# Mutating a nanobody against the pyocin activator PrtN

The surface this nanobody covered on PrtN, a pyocin activator protein from Endozoicomonas, was mostly helical, with exposed hydrophobic side chains, acidic residues around them and a few adjoining loops.

Target sequence: MLYGKYKKPVINLSECCEEVLGLCYKNAREAARRCELPFPVVRTRNTRHAPYLVHIRDLARYLDSTFEDARKDFDKL

Starting nanobody: EVQLQASGGGFVQPGGSLRLSCAASGATFGLRVMGWFRQAPGKEREFVSAILTVFGSYHYYADSVKGRFTISRDNSKNTVYLQMNSLRAEDTATYYCAWLEIGYGGTREGYWGQGTQVTVSS

Predicted complex (target, then binder):
Amino acid sequence: MLYGKYKKPVINLSECCEEVLGLCYKNAREAARRCELPFPVVRTRNTRHAPYLVHIRDLARYLDSTFEDARKDFDKL
Amino acid sequence: EVQLQASGGGFVQPGGSLRLSCAASGATFGLRVMGWFRQAPGKEREFVSAILTVFGSYHYYADSVKGRFTISRDNSKNTVYLQMNSLRAEDTATYYCAWLEIGYGGTREGYWGQGTQVTVSS
């Protein structure tokens, strides 16, 4: 369970973007602004400069789906 | 460039154990699946086990090895391990480690390491 790894139910995008997306935060933030990330992100209300936040449940759903698809590709190597 | 180095093979009696290691070098951030295949002479290569790097709770096994083999990882060394217990003659094969890169919106690329021989005989 990802909660054991990140230890809180909501994290900043900067905490996961490299290991999950392979993107530095600058590029991950731009993708977030363009609504191009493969999982939902949020900002604090009423500010344009707030960090992007990721709920662990949404990250877990993305990882579950991604691993299922990757298994198919891996088995065919 | 990413390179995979497999090691830990050898000779063992039936019922014995071995631990294989596969170390990756090169750029290694982002999600990837690393795992093991094996090929005995005259047979097709077959899947053994795989694990998602960074997130070790995501792993799986071929039915023929479930309960006997355990895959694990050490992300600090960018290494995966295959603990093989209760070995049988049918486990004799060259074992290969493999890597599948999972890119955000990009291509998925597969890589192979050189094999290590496992021989199980009485």

All structures and outcomes here came from computation, not experiment. Numbering runs sequentially along each chain, without an antibody scheme. Mutated residues always belong to the binder, and the partners they contact to the target.

## 1. Arg108Lys

Arg108 in CDR3 lay against target Ala70 and formed a salt bridge with Asp73. The predicted effect of lysine on binding was neutral. It lost Ala70 but kept the bridge, so either positive side chain seemed to serve. The starting design remained the running best.

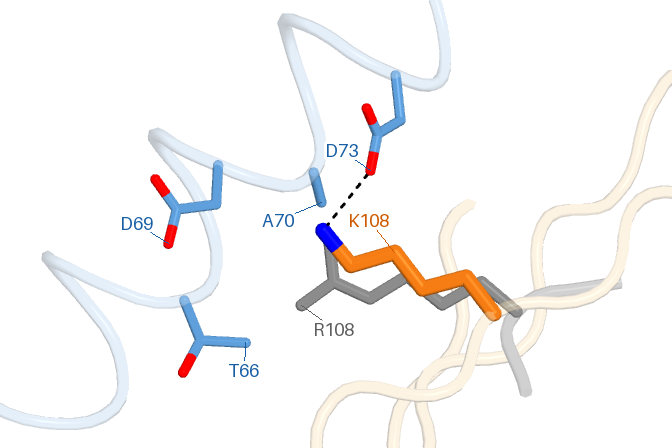
Arg108Lys near target Asp69, Ala70 and Asp73, with the old side chain gray, the new one orange and target residues blue. Each close-up shows one of several predicted models, with close polar atoms joined by dashes; only those that persist from model to model count as bonds in the text.

## 2. Phe55Gly

Phe55 in CDR2 rested on target Leu2, Lys5, Val20 and Leu63. Once glycine was introduced, the modelled interaction strengthened, making this the running best. Gly55 only grazed Leu2, so contacts did not explain the gain; perhaps the ring had crowded the loop.

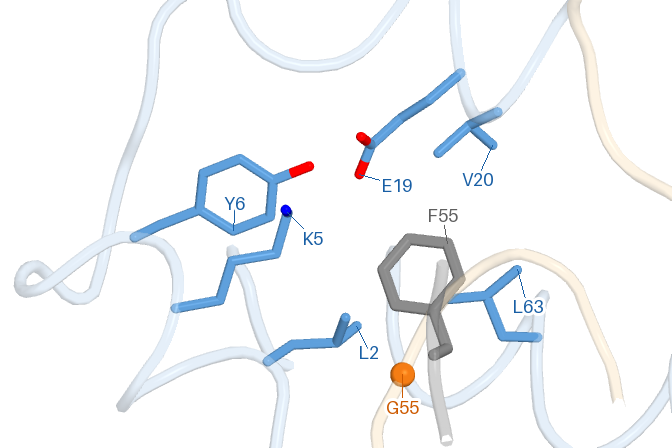
Phe55Gly beside target Leu2, Lys5, Val20 and Leu63.

## 3. Gly30Arg, Ser57Leu, Tyr58Ala, Trp99Leu

Tyr58 in CDR2 covered target Leu63 and Phe67 and hydrogen-bonded to Asp64; the other three made only glancing contacts. Predicted binding fell far below that of the running best. No reliable complex emerged. Losing the tyrosine was a plausible cause, though it was not tested alone.

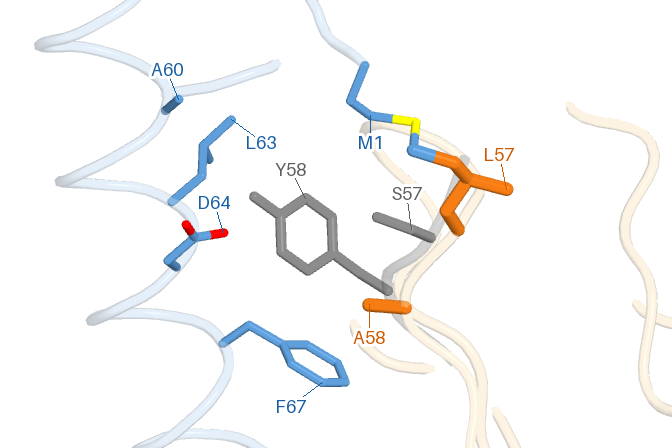
Tyr58Ala and Ser57Leu with target Met1, Leu63, Asp64 and Phe67.

## 4. Leu52Tyr, Gly55Asp, Tyr58Ser, Leu100Arg

Leu52 and Tyr58 shared target Phe67, Gly55 brushed Leu2, and Leu100 in CDR3 met Asp73 and Phe74. This mutant was predicted to bind far worse. Its placement was uncertain, but polar or charged replacements probably suited the two target phenylalanines poorly.

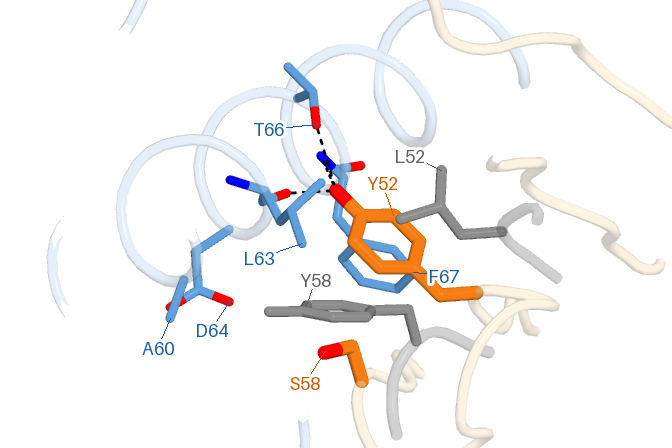
Tyr58Ser and Leu52Tyr near target Leu63, Asp64 and Phe67.

## 5. Phe29Arg, Gly30Leu, Gly35Asp, Tyr58Asp

Phe29 and Gly30 in CDR1 skimmed target Glu18 and Gly22, Gly35 lay near Phe74, and Tyr58 bonded to Asp64. Afterwards, the binder was expected to hold on far more loosely. No dependable pose was found. Asp58 could have repelled target Asp64, and Asp35 would have brought charge toward a hydrophobic patch.

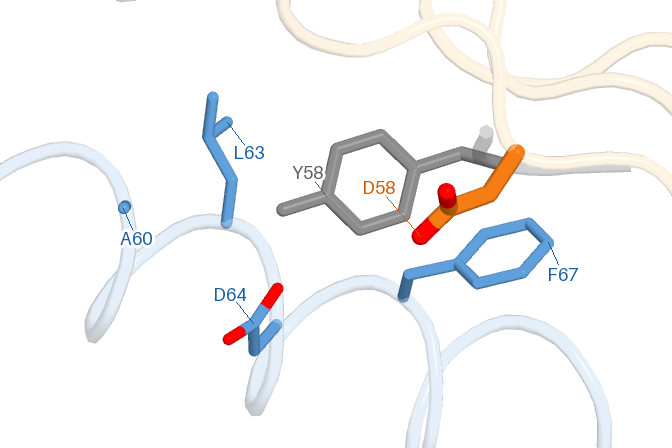
Tyr58Asp laid onto the earlier design's pose, near target Leu63, Asp64 and Phe67.

## 6. Ser57Thr, Leu100Val, Tyr104Ala, Arg108Thr

Ser57 grazed target Met1. In CDR3, Leu100 met Asp73 and Phe74, Tyr104 covered Leu21, Leu23 and Pro38, and Arg108 paired with Asp73. The computed effect was detrimental. Val100 still reached Phe74 and added Leu77, but Ala104 made no lasting contact and Thr108 could not form the salt bridge. Either loss could have mattered.

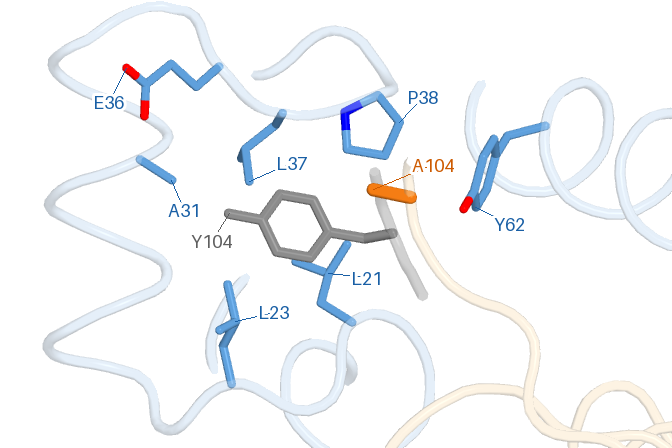
Tyr104Ala facing target Leu21, Leu23 and Pro38.

## 7. Phe29Ser, Thr53Ser, Arg108Lys

Phe29 lightly touched target Glu18 and Gly22, Thr53 brushed Glu19, and Arg108 bridged to Asp73. With these mutations the predicted interaction strengthened, and all three entered the running best. Ser29 stayed peripheral, Ser53 drew clear, and Lys108 bridged both Asp69 and Asp73. That pairing may have helped, but lysine alone had been neutral earlier, so the credit stayed shared.

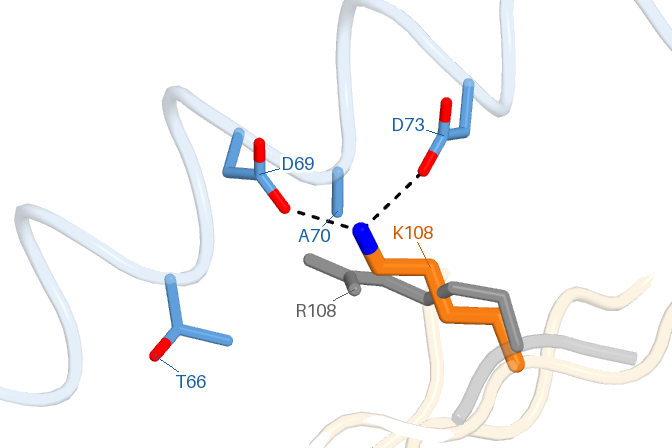
Arg108Lys alongside target Asp69 and Asp73.

## 8. Leu31Ser, Gly55Val, Gly56Leu

Leu31 in CDR1 made a backbone hydrogen bond with target Glu19 and nestled among Val20, Tyr62 and Leu63. Gly55 skimmed Leu2, while Gly56 had no regular partner. Modelled binding was far weaker than the running best's. No trustworthy pose resulted; serine may have left the hydrophobic site unfilled, and replacing both glycines may have strained CDR2.

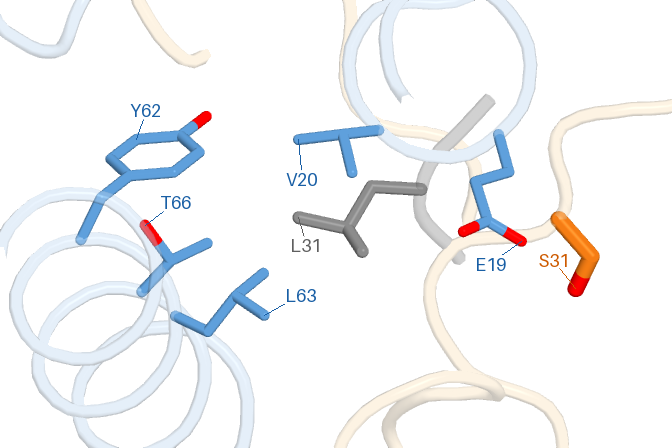
Leu31Ser laid onto the earlier design's pose, among target Val20, Tyr62 and Leu63.

## 9. Ser29Leu, Leu52Val, Tyr58Leu

Ser29 brushed target Glu18 and Gly22, Leu52 rested on Phe67, and Tyr58 spanned Leu63, Asp64 and Phe67. This combination was predicted to bind far worse. Leu29 and Val52 kept their partners, but Leu58 merely grazed Phe67. Hydrogen bonds from binder Leu31 to Glu19 and binder Tyr60 to Asp75 also vanished. Hydrophobicity alone apparently could not replace the tyrosine's reach and hydroxyl.

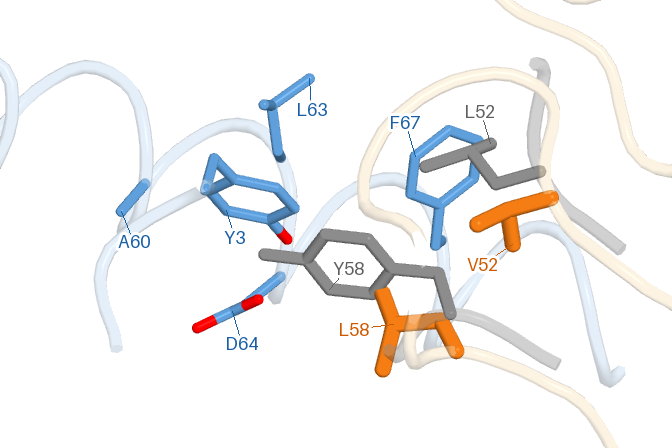
Tyr58Leu and Leu52Val near target Leu63, Asp64 and Phe67.

## 10. Gly30Pro, Leu31Phe, Leu100Trp

The backbones of Gly30 and Leu31 bonded to target Glu18 and Glu19, and Leu100 sat against Asp73 and Phe74. The mutant's expected grip was far looser. It could not be placed with confidence. Proline lacks a backbone NH and may have distorted CDR1, while the aromatics may have been too bulky.

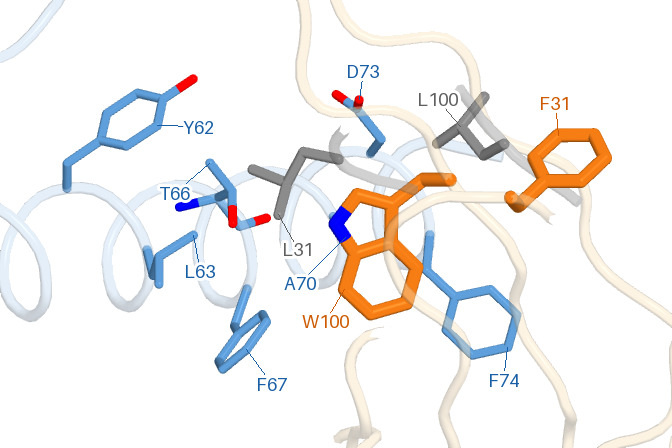
Leu100Trp and Leu31Phe with target Tyr62, Leu63, Asp73 and Phe74.

## 11. Leu52Met

Leu52 leaned on target Phe67. The predicted effect of methionine was neutral, leaving the running best unchanged. The longer, flexible side chain reached Leu63 as well, but that extra contact brought no clear benefit.

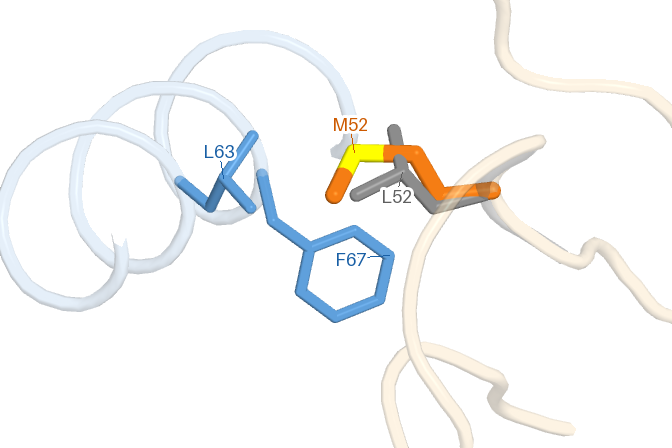
Leu52Met against target Leu63 and Phe67.

## 12. Ser29Leu, Gly30Arg, Leu31Asn, Leu100Ile

Ser29 skimmed target Gly22, Gly30 bonded to Glu18, Leu31 sat among Val20, Tyr62 and Leu63, and Leu100 met Phe74. With these substitutions, the modelled interaction weakened greatly. There was no convincing pose to inspect, though polar Asn31 seemed a poor match for that hydrophobic site.

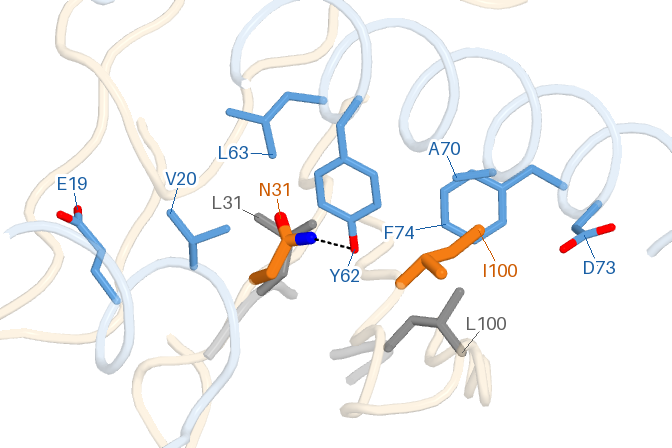
Leu31Asn and Leu100Ile with target Val20, Tyr62, Leu63 and Phe74.

## 13. Leu52Met, Gly105Thr, Thr107Ser, Gly110Leu

Leu52 contacted target Phe67; the three CDR3 residues had no consistent partners. Predicted binding surpassed the running best, and all four mutations were carried forward. Met52 added Leu63 and Leu110 reached Leu77, while Thr105 and Ser107 stayed clear. Binder Val33 gained Phe67 and Ala70, although binder Tyr60 lost its bond to Asp75. Since Met52 alone had been neutral, Leu110's hydrophobic contact was a plausible contributor, but it was never isolated.

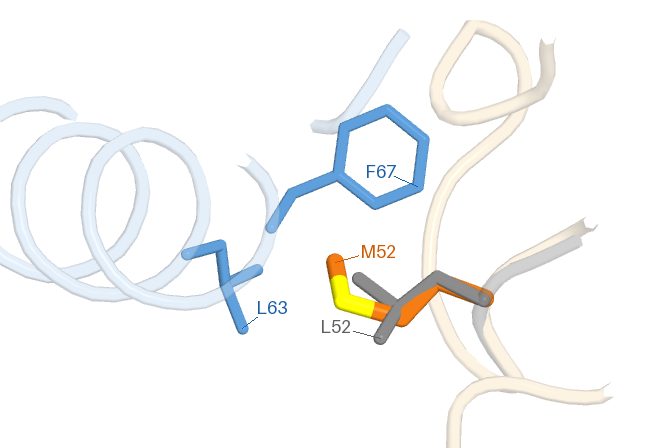
Leu52Met beside target Leu63 and Phe67.

## 14. Ser29Gly, Gly30Ala, Ser53Thr, Tyr58Arg

Ser29 grazed target Glu18, Gly30 bonded to its backbone, Ser53 had no steady partner, and Tyr58 hydrogen-bonded to Asp64. This mutant was predicted to bind worse. Arg58 retained Leu63 and Phe67 and formed a salt bridge with Asp64, but Ala30 lost the Glu18 bond, and binder Arg45 lost one to Leu77. The new bridge apparently did not compensate.

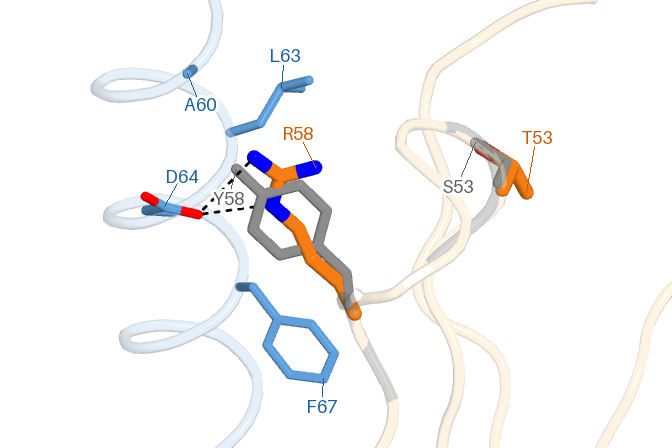
Tyr58Arg and Ser53Thr with target Leu63, Asp64 and Phe67.

## 15. Ser57Gly

Ser57 in CDR2 made no persistent target contact. With glycine, the binder was expected to hold on about as tightly, and the running best stood. Gly57 only brushed target Met1, suggesting that this position contributed little.

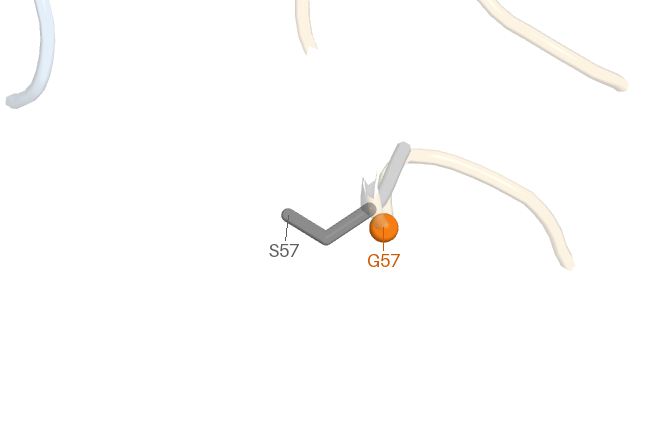
Ser57Gly, with no target residue close enough to draw.

## 16. Gly30Thr, Gly35Ala, Leu100Asn, Tyr104His

Gly30 bonded to target Glu18, Gly35 skimmed Phe74, Leu100 covered Ala70 and Phe74, and Tyr104 spanned Leu21, Leu23, Ala31 and Pro38. The computed effect was unfavorable. Thr30 hydrogen-bonded to the backbones of Glu18, Glu19 and Gly22, and Ala35 settled against Phe74. However, Asn100 lost Ala70, and His104 lost target Ala31 and Pro38. Reduced hydrophobic coverage probably outweighed the gains.

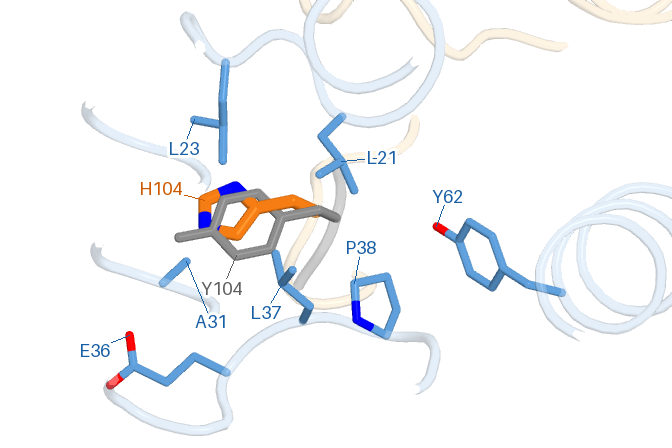
Tyr104His near target Leu21, Leu23, Ala31 and Pro38.

## 17. Leu31Tyr, Val33Ile, His59Tyr, Ile102Gln

Leu31 bonded to target Glu19 and touched Tyr62, Leu63 and Thr66. Val33 met Phe67, Ala70 and Phe74, His59 grazed Phe67, and Ile102 rested on Thr66. Once mutated, the predicted interaction weakened sharply. Ile33 and Tyr59 kept their partners, while Gln102 largely withdrew. Tyr31 hydrogen-bonded to Thr66 but lost Leu63 and the Glu19 bond, perhaps because its ring displaced CDR1.

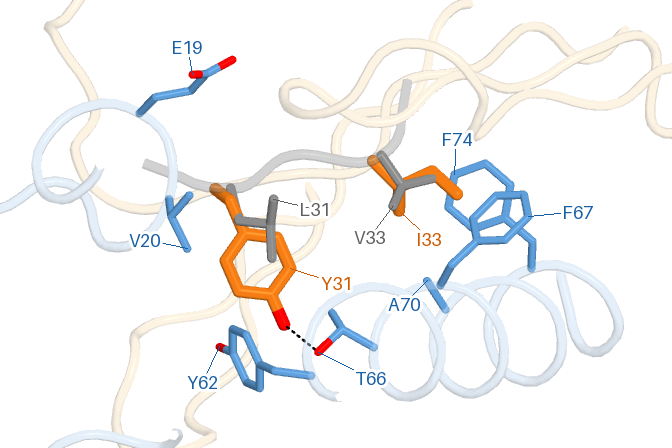
Leu31Tyr and Val33Ile with target Glu19, Tyr62, Thr66, Phe67 and Phe74.

## 18. Gly30Asn, Leu31Phe, Val54Leu, Tyr104Pro

Gly30 and Leu31 bonded to the target backbone, Val54 touched Glu19 and Val20, and Tyr104 covered the patch around Leu23. Modelled binding was far poorer than the running best's. Phe31 and Leu54 still found partners, but both backbone bonds disappeared, and Pro104 reached only Leu21 and Leu23. CDR1 and CDR3 had probably both lost purchase.

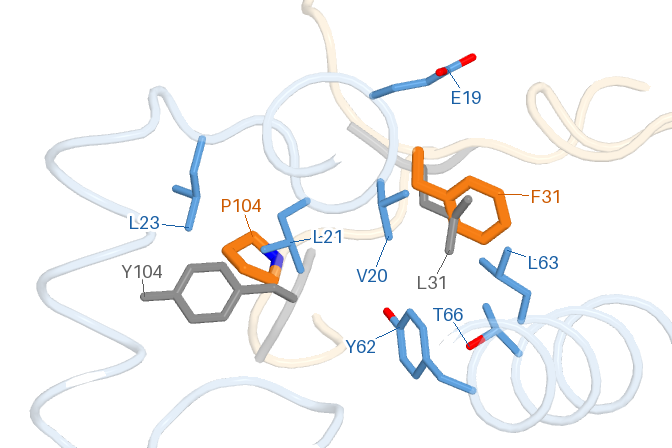
Tyr104Pro and Leu31Phe with target Glu19, Val20, Leu21, Leu23 and Leu63.

## What PrtN wanted from a binder

The overall best was mutant 13, predicted to bind far better than the start. It carried Phe29Ser, Leu52Met, Thr53Ser, Phe55Gly, Gly105Thr, Thr107Ser, Arg108Lys and Gly110Leu.

Final sequence: EVQLQASGGGFVQPGGSLRLSCAASGATSGLRVMGWFRQAPGKEREFVSAIMSVGGSYHYYADSVKGRFTISRDNSKNTVYLQMNSLRAEDTATYYCAWLEIGYTGSKELYWGQGTQVTVSS

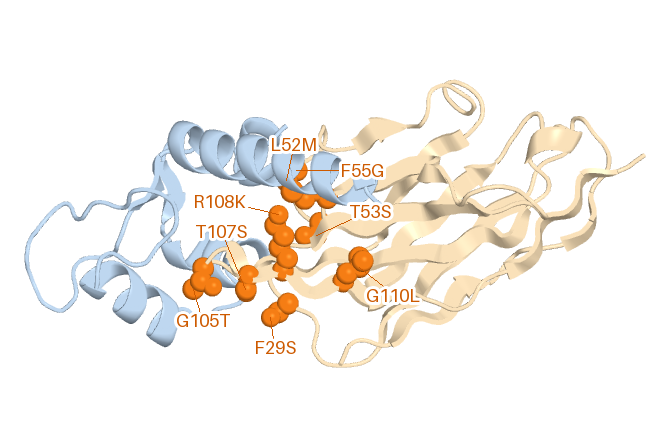
The final complex, with the target pale blue, the binder pale orange and side chains differing from the start as orange spheres.

The predictions favored hydrophobic coverage of the target's helical face. Binder Val33, Met52 (or leucine), Tyr58 and Tyr60 surrounded Phe67, with Tyr58 also bonding to Asp64. Binder Phe37, Phe47, Ala50 and Leu100 covered Phe74, and Leu110 and Trp112 met Leu77.

Around that core, they favored binder Gly30 and Leu31 for backbone bonds to Glu18 and Glu19, a full tyrosine ring at 104 over Leu21, Leu23 and Pro38, and a positive charge at 108 facing Asp73. Glycine beat phenylalanine at 55, the only gain traced to one mutation.

Every mutant that replaced binder Gly30, Leu31, Tyr58, Leu100 or Tyr104 fared worse, though always with other mutations present. With that caveat, the predictions argued against polar or aromatic residues at 31, shrinking either tyrosine, and trading hydrophobic fit for extra polar bonds.